An exposed patch of aromatic and aliphatic side chains, interspersed with lysines, sets a binder a mixed chemical problem: how to cover greasy surface while accommodating positive charge. This site, on a polysaccharide biosynthesis protein from Lacticaseibacillus, is such a patch, and the binder is a helical miniprotein of 67 residues.

Target sequence: MKEKSLYLSREKHIVDQYADDRRYREEVSFKYWFRSVEKNCPWVHKIYLVTNGQIPEWLNTDNPKLSVVLHSQILGKEVLPTFNSNAIEMGIGRIPGLSENFVLFNDDMYVIHQTNINFFFENGLPKDEFILYPSIPQDDFDHIMFNNLILVNNSSEVQGYKRRNFLKLFNWKYGVKLVWQFFAMMLPGISGFRNPHVPISYKKSQFLDISKRFQKDFKETETHRFRNNKDISNWFVRYMRLLSGQFVSRSPKNAEYLSIDKNALTLLEKFFKHKKVKLLCLNDDELDVPNNVLIGVNDFFQKQFPHKSSFEV

Starting binder sequence: SKLIKELRSLLASAQKKDDPQSVFIALIIQLIIVDAKDDNDEEPDEEEEKEIDKIWNSLLLKFIRLT

Folding the sequences together gives this model.
Amino acid sequence: MKEKSLYLSREKHIVDQYADDRRYREEVSFKYWFRSVEKNCPWVHKIYLVTNGQIPEWLNTDNPKLSVVLHSQILGKEVLPTFNSNAIEMGIGRIPGLSENFVLFNDDMYVIHQTNINFFFENGLPKDEFILYPSIPQDDFDHIMFNNLILVNNSSEVQGYKRRNFLKLFNWKYGVKLVWQFFAMMLPGISGFRNPHVPISYKKSQFLDISKRFQKDFKETETHRFRNNKDISNWFVRYMRLLSGQFVSRSPKNAEYLSIDKNALTLLEKFFKHKKVKLLCLNDDELDVPNNVLIGVNDFFQKQFPHKSSFEV
Amino acid sequence: SKLIKELRSLLASAQKKDDPQSVFIALIIQLIIVDAKDDNDEEPDEEEEKEIDKIWNSLLLKFIRLT
């Protein structure tokens, strides 16, 4: 879903012209997201597409594995319309019919190699990484991360988290990142978390419990129709789960991040060869990318996923 | 794979010692082996993961006891 373009509509006469130019150039099609999930996540029983009502014309909404969820089904009418993904995230636990075990995707997060349910959940617990990484503020997004950390550091879960999570904090699957982990754990509080660009596994019951405990913070974020420096995000729920120890460790090496630039095709070929790479976040925010690179990336995805998914008309 | 064999030999040597410096070196060698195998696309299967878990947890608890 391309909610980012909705945020641009208000700032906009020059930006809209530029956004129109960008829309005119080739983009990586959202249909490949569905193809990647259908091919590589055969264990998925249901996909919920959360939207304001805008959907691609090629999308097969009659597919019983697909439910389109309107913002009005998860947020109060008084806070709509909203253009704030943080606000929308506050309500995802209220999606009608959502299973206890769910994985939150953004539309730029692909599954490029075969997975089973045990990649995302093991023994009824979400898989994740517990890697501390001190935050150094650099942009407005960091306000939201610090709001999350304030709640974390004032929570009861932070008490004794090192003893509770010892083997999960010092997990060999994290590799040399453990060196940084050692130093981060010496600080008198949690200075930050490594936030990989990956789909996050959650338990619905835990998400709802946290939203109830922190109802005032969730409700305030829901009222912000645009991203606000006082927002919290779904990462807060992730951090609380990590602190509680209710997860199984997964290697960060199964995920890669890629900006679409002149080196994109070389990196794509590398990542698709390496079966260890299950998850790929594909950042399409570069403004000066030659059109032939974008065409090449789409051609690459068409070659990797040549057959329409059941989610396409 | 030659590098991985040499690293395993070094790991075995460091594991025999009981001073905290040698145990720390063994932990680091194990992480280097993990990253080296990953660079060669030789990720461990489930049996190998269980073995690595045993070695790692033993070294980690030993390091804590000594420090």

All structures, and all verdicts on whether binding rises, falls or holds, are computed rather than measured. Mutations are always in the binder, and every residue numbered above 67 belongs to the target. Each mutant is made from, and compared with, the best design so far, initially the starting binder.

## Mutant 1

D35, in helix 2, forms a salt bridge with target K253, and I64, in helix 3, rests on F166. Is D35->I + I64->G expected to keep, gain or lose binding?

Result: Binding is expected to stay about level, and the starting design is retained. I35 touches V176, while G64 has no stable contact. L60 and L61 reach L167, but contacts from L31 to W172, D38 to K276 and D41 to H274 are lost. The gains and losses may cancel.

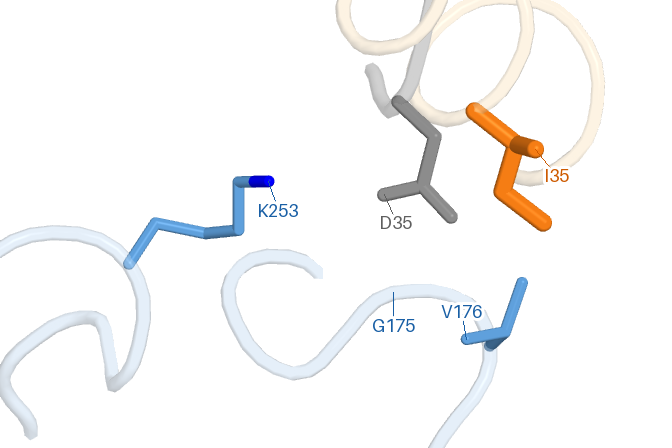
D35->I beside target G175, V176 and K253, with the old side chain gray, the new one orange and target residues blue. Here and below, any dashes link polar atoms that lie close in one sampled model; the discussion ignores those that don't recur across predictions.

## Mutant 2

In helix 3, W56 lies against F170, W172 and L178 and hydrogen-bonds to the F170 backbone, while L60 covers F166 and F170. Does W56->Q + L60->F improve binding?

Result: No, predicted binding is far worse. The mutant cannot be placed reliably, so its contacts are unknown. Glutamine probably cannot replace the broad indole surface, though F60 may share the blame.

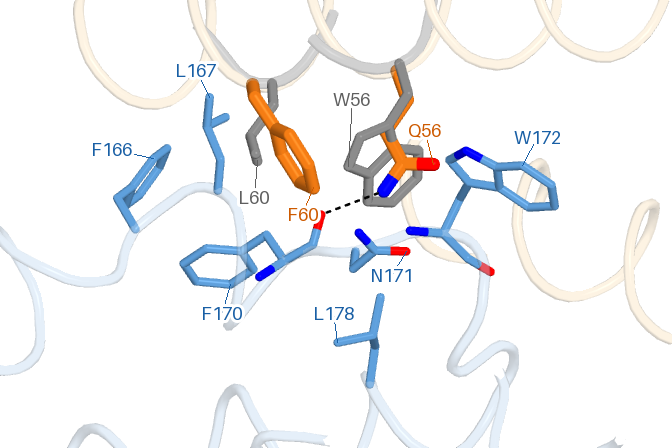
W56->Q + L60->F among target F166, F170, W172 and L178.

## Mutant 3

E49, in helix 3, touches W172 and pairs with the charge of K173; L60 sits on F166 and F170. Could E49->H + L60->F cost the binder some grip?

Result: Yes, the modelled grip loosens, and no dependable arrangement emerges. Mostly uncharged histidine would give up the salt bridge, and phenylalanine may crowd the target's rings.

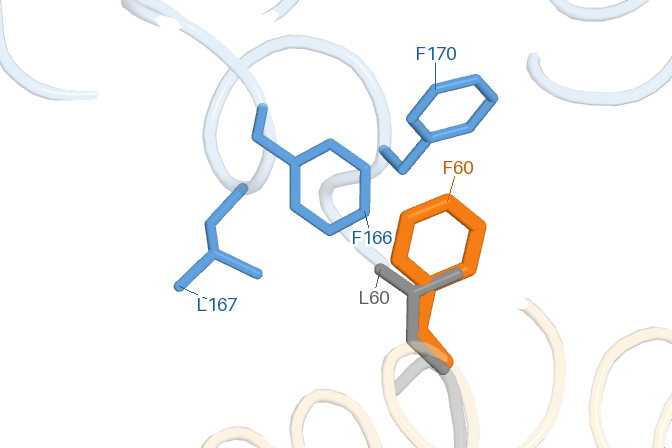
L60->F near target F166, L167 and F170.

## Mutant 4

I52, in helix 3, leans on W172, and L60 on F166 and F170. With I52->N + L60->R, is binding tightened or loosened?

Result: Loosened, by prediction, with the binder's placement uncertain. Both mutations put polar groups where hydrocarbon met aromatic rings, plausibly a poor exchange.

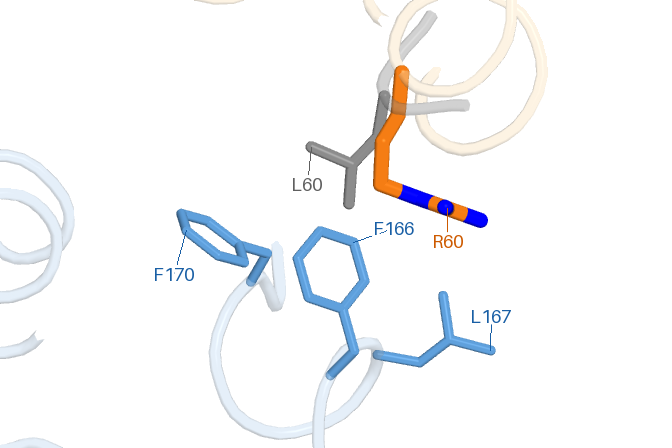
L60->R near target F166, L167 and F170.

## Mutant 5

L31, in helix 2, contacts W172, G175 and L178, while E49 meets W172 and K173. Does binding get worse or better with L31->T + E49->I?

Result: Most likely neither, as modelled, so the starting design stays. T31 keeps only G175, and I49 touches W172 without the salt bridge. D41 loses its hydrogen bond to H274. In possible compensation, F24 reaches F182, and D35 meets G175 and hydrogen-bonds to the V176 backbone.

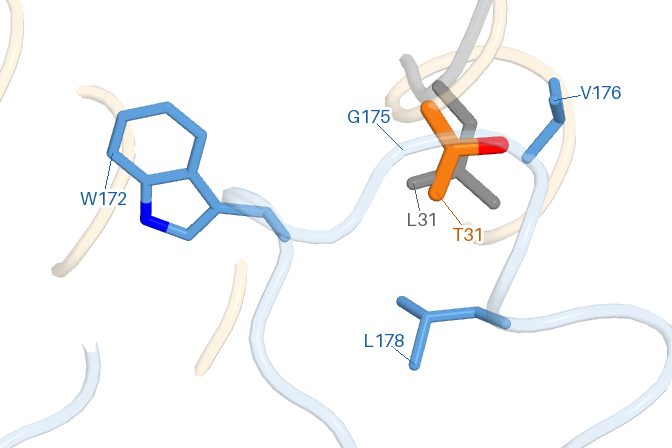
L31->T beside target W172, G175, V176 and L178.

## Mutant 6

L31 contacts W172, G175 and L178, and its helix neighbour V34 also touches W172. Loop residue E43 lies along K276, and I64 meets F166. Is L31->I + V34->F + E43->L + I64->V favourable for binding?

Result: Neutral in the prediction, and not carried forward. I31 keeps G175 and L178, while F34 spreads across W172, K173, G175 and K253. L43 and V64 retain the old partners, and W56 adds N171. Wider contact need not mean better predicted binding.

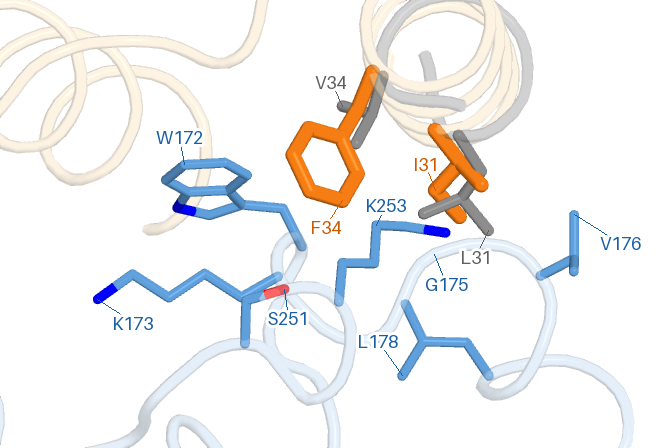
L31->I + V34->F near target W172, K173, G175, L178 and K253.

## Mutant 7

L27, in helix 2, has no lasting target contact, and loop residue D41 hydrogen-bonds to H274. E49 meets W172 and K173, and W56 meets F170, W172 and L178. Should L27->M + D41->G + E49->L + W56->Y keep, gain or lose binding?

Result: It is predicted to lose binding, and its contacts cannot be trusted. Tyrosine may fail to reproduce the shape and hydrogen bond of tryptophan, but the other mutations could matter too.

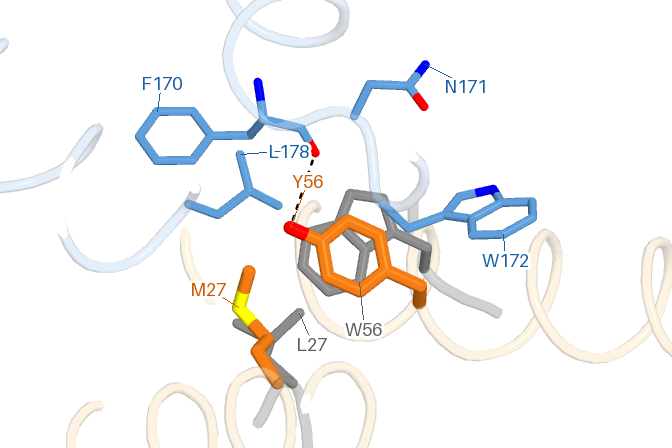
W56->Y + L27->M, shown with target F170, N171, W172 and L178.

## Mutant 8

V34 and I52 touch target W172 from different helices. Does V34->W + I52->F make the binder bind better?

Result: No, computed binding is worse, with no clear docking position. Two larger rings may overfill the space around W172, although phenylalanine at 34 is tolerated in mutant 6.

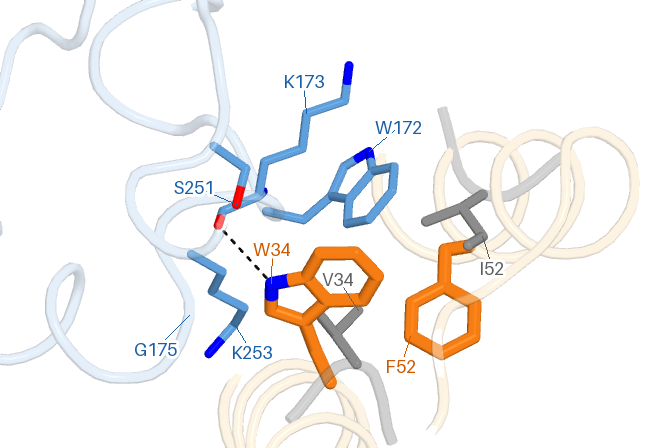
V34->W + I52->F around target W172, K173, G175 and K253.

## Mutant 9

L31 contacts W172, G175 and L178, and I64 contacts F166. D38, in helix 2, forms a salt bridge with K276, as E49 does with K173. Could L31->F + D38->K + E49->F + I64->V weaken the grip?

Result: Yes, the predicted grip loosens greatly, and the bound geometry is unresolved. Removing both acids and adding a lysine probably suits this lysine-rich surface badly, and F31 may be too bulky.

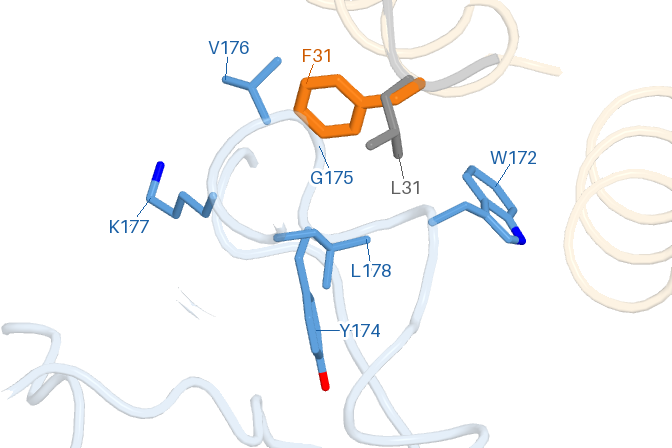
L31->F, laid onto the earlier design's pose, beside target W172, G175, V176 and L178.

## Mutant 10

L31 and I52 both border W172, with L31 also reaching G175 and L178. With L31->F + I52->Q, is binding tightened or loosened?

Result: Greatly loosened, according to the model, which offers no reliable contacts. Crowding at 31 and lost hydrophobic contact at 52 are both plausible, but cannot be separated.

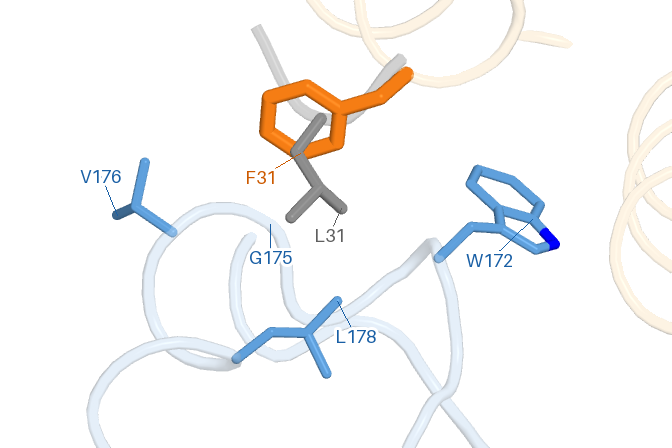
L31->F beside target W172, G175, V176 and L178.

## Mutant 11

D35 pairs with K253, and E43 lies against K276. Does binding get worse or better with D35->I + E43->Y?

Result: Better, by prediction, and this becomes the best design so far. I35 trades the salt bridge for contact with G175 and V176, and Y43 rests on K276. L60 gains L167, while L31 leaves W172, D38 stops pressing on K276 and D41 loses its hydrogen bond. A ring along the lysine's hydrocarbon stem may help, but I35 has a different companion in mutant 1, so neither mutation is isolated.

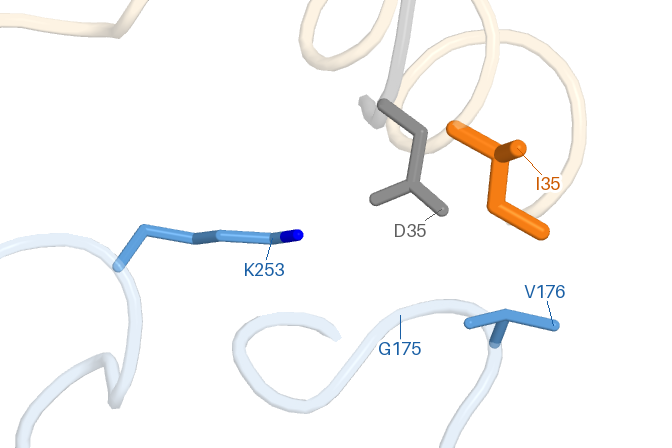
D35->I beside target G175, V176 and K253.

## Mutant 12

In the binder's loop, D41 now rests against H274, and Y43 against K276. Is D41->W + Y43->R a favourable change?

Result: Yes, it is computed to be favourable, and the best design so far now carries I35, W41 and R43. W41 spans K270, F271 and H274. R43 lies against K253 and K276, hydrogen-bonds to the K253 backbone and forms a salt bridge with E256, while its own backbone bonds to K276. The loop seems to engage more of the target, with either mutation possibly responsible for the gain.

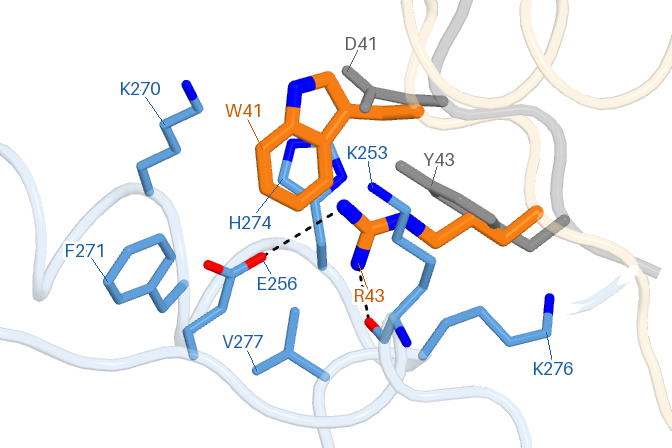
D41->W + Y43->R among target K253, E256, K270, F271, H274 and K276.

## Mutant 13

R8, in helix 1, and L27 make no persistent target contact. I35 touches G175 and V176, and R43 engages K253, E256 and K276. Could R8->K + L27->M + I35->D + R43->N cost some grip?

Result: No, the predicted grip tightens greatly, and these mutations join W41 in the best design so far. The restored D35 keeps G175 and V176, hydrogen-bonds to the V176 backbone and regains the K253 salt bridge. N43 touches K276, M27 only grazes F182, and K8 has no steady partner.

Elsewhere, D38 forms a salt bridge with K276, W41 reaches the same lysine, and L31 meets V176. D53 loses a salt bridge with K173, and L60 and L61 leave L167. Adding an acid and removing a positive charge probably suits the nearby lysines, though the credit belongs to the whole set.

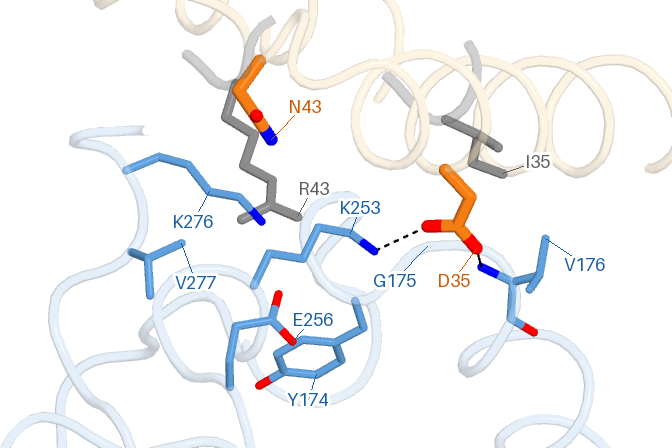
I35->D + R43->N near target G175, V176, K253, E256 and K276.

## Mutant 14

N43 touches K276, and L60 covers F166 and F170. Is N43->R + L60->V expected to keep, gain or lose binding?

Result: A large loss is expected, so mutant 13 is retained. R43 contacts K253 and K276 without the earlier E256 salt bridge, and V60 touches F166, L167 and F170. The salt bridges from D38 to K276 and E49 to K173 disappear, and W41 leaves K276. Arginine is part of an improvement in mutant 12, so any harm from it would depend on its surroundings. The shorter valine may also fit less snugly, although its contacts do not show this.

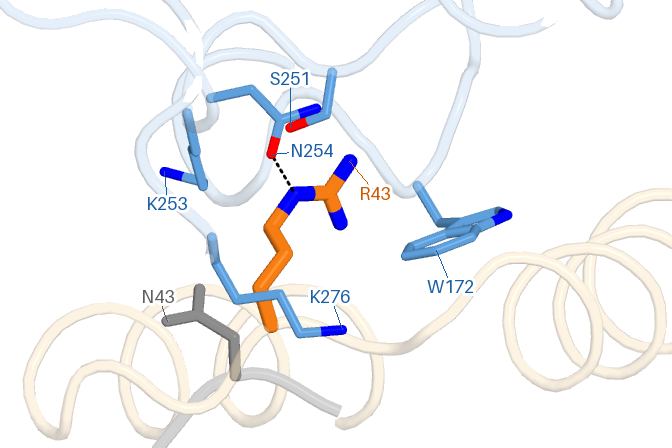
N43->R near target K253, N254 and K276.

## Mutant 15

W41 lies across K270, H274, K276 and V277. W56 contacts F170, W172 and L178 and hydrogen-bonds to the F170 backbone. Does W41->N + W56->F improve binding?

Result: No, modelled binding is far worse. N41 merely brushes K276. F56 keeps W172 and L178 but loses F170, having no side-chain donor for the hydrogen bond. D38 settles against K276, apparently too little to offset the two lost indoles.

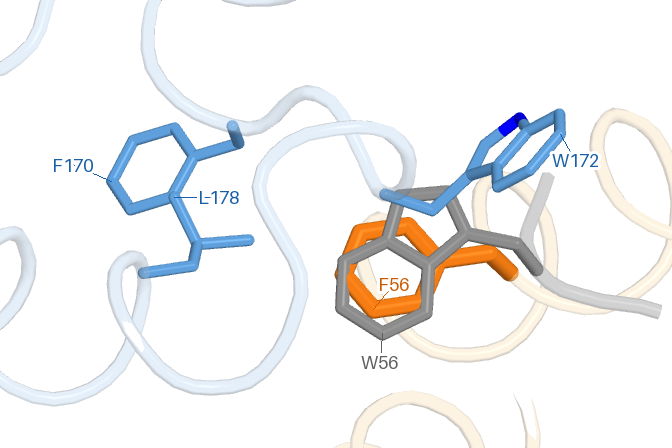
W56->F beside target F170, W172 and L178.

## What this target wants from a binder

The best design overall is mutant 13, predicted to bind far better than the start. Its net changes are R8->K + L27->M + D41->W + E43->N.

Final binder sequence: SKLIKELKSLLASAQKKDDPQSVFIAMIIQLIIVDAKDDNWENPDEEEEKEIDKIWNSLLLKFIRLT

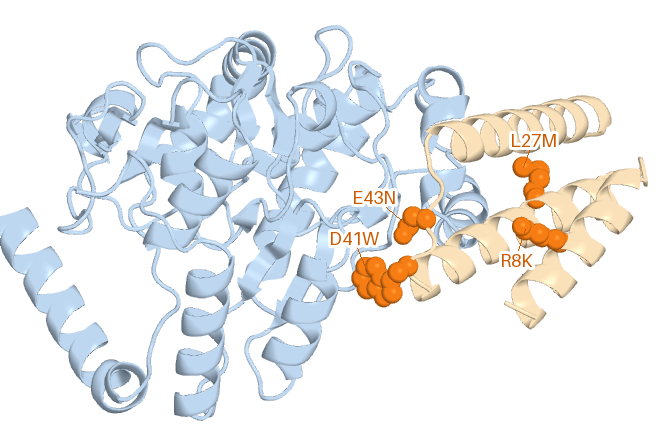
The whole final complex, with the target pale blue, the binder pale orange and side chains that differ from the start as orange spheres.

The predictions favor a close hydrophobic fit around target W172, supplied by binder L31, V34, P44, I52 and W56, with a hydrogen bond from D53. L60 and I64 extend that cover to F166, and F24 meets F182. Tryptophan at 56, isoleucine at 52 and leucine at 60 are the safest choices: every mutant that changes one fares worse, though always alongside other mutations. Position 64 appears more forgiving.

Near the target's lysines, the predictions favor acids: D35 and D38 facing K253, D38 also facing K276, and E49 facing K173. The salt bridges at 35 and 49 can nevertheless be traded away in some combinations. In the loop, the favored pairing is a broad tryptophan at 41, across K270 and H274, with a small neutral asparagine at 43.

The predictions argue against combinations that put phenylalanine at 31, enlarge 34 and 52 together, make 52 or 60 polar, or reverse the charge at 38. Arginine at 43 appears in both a gain and a large loss, so it has to be judged with the rest of the design.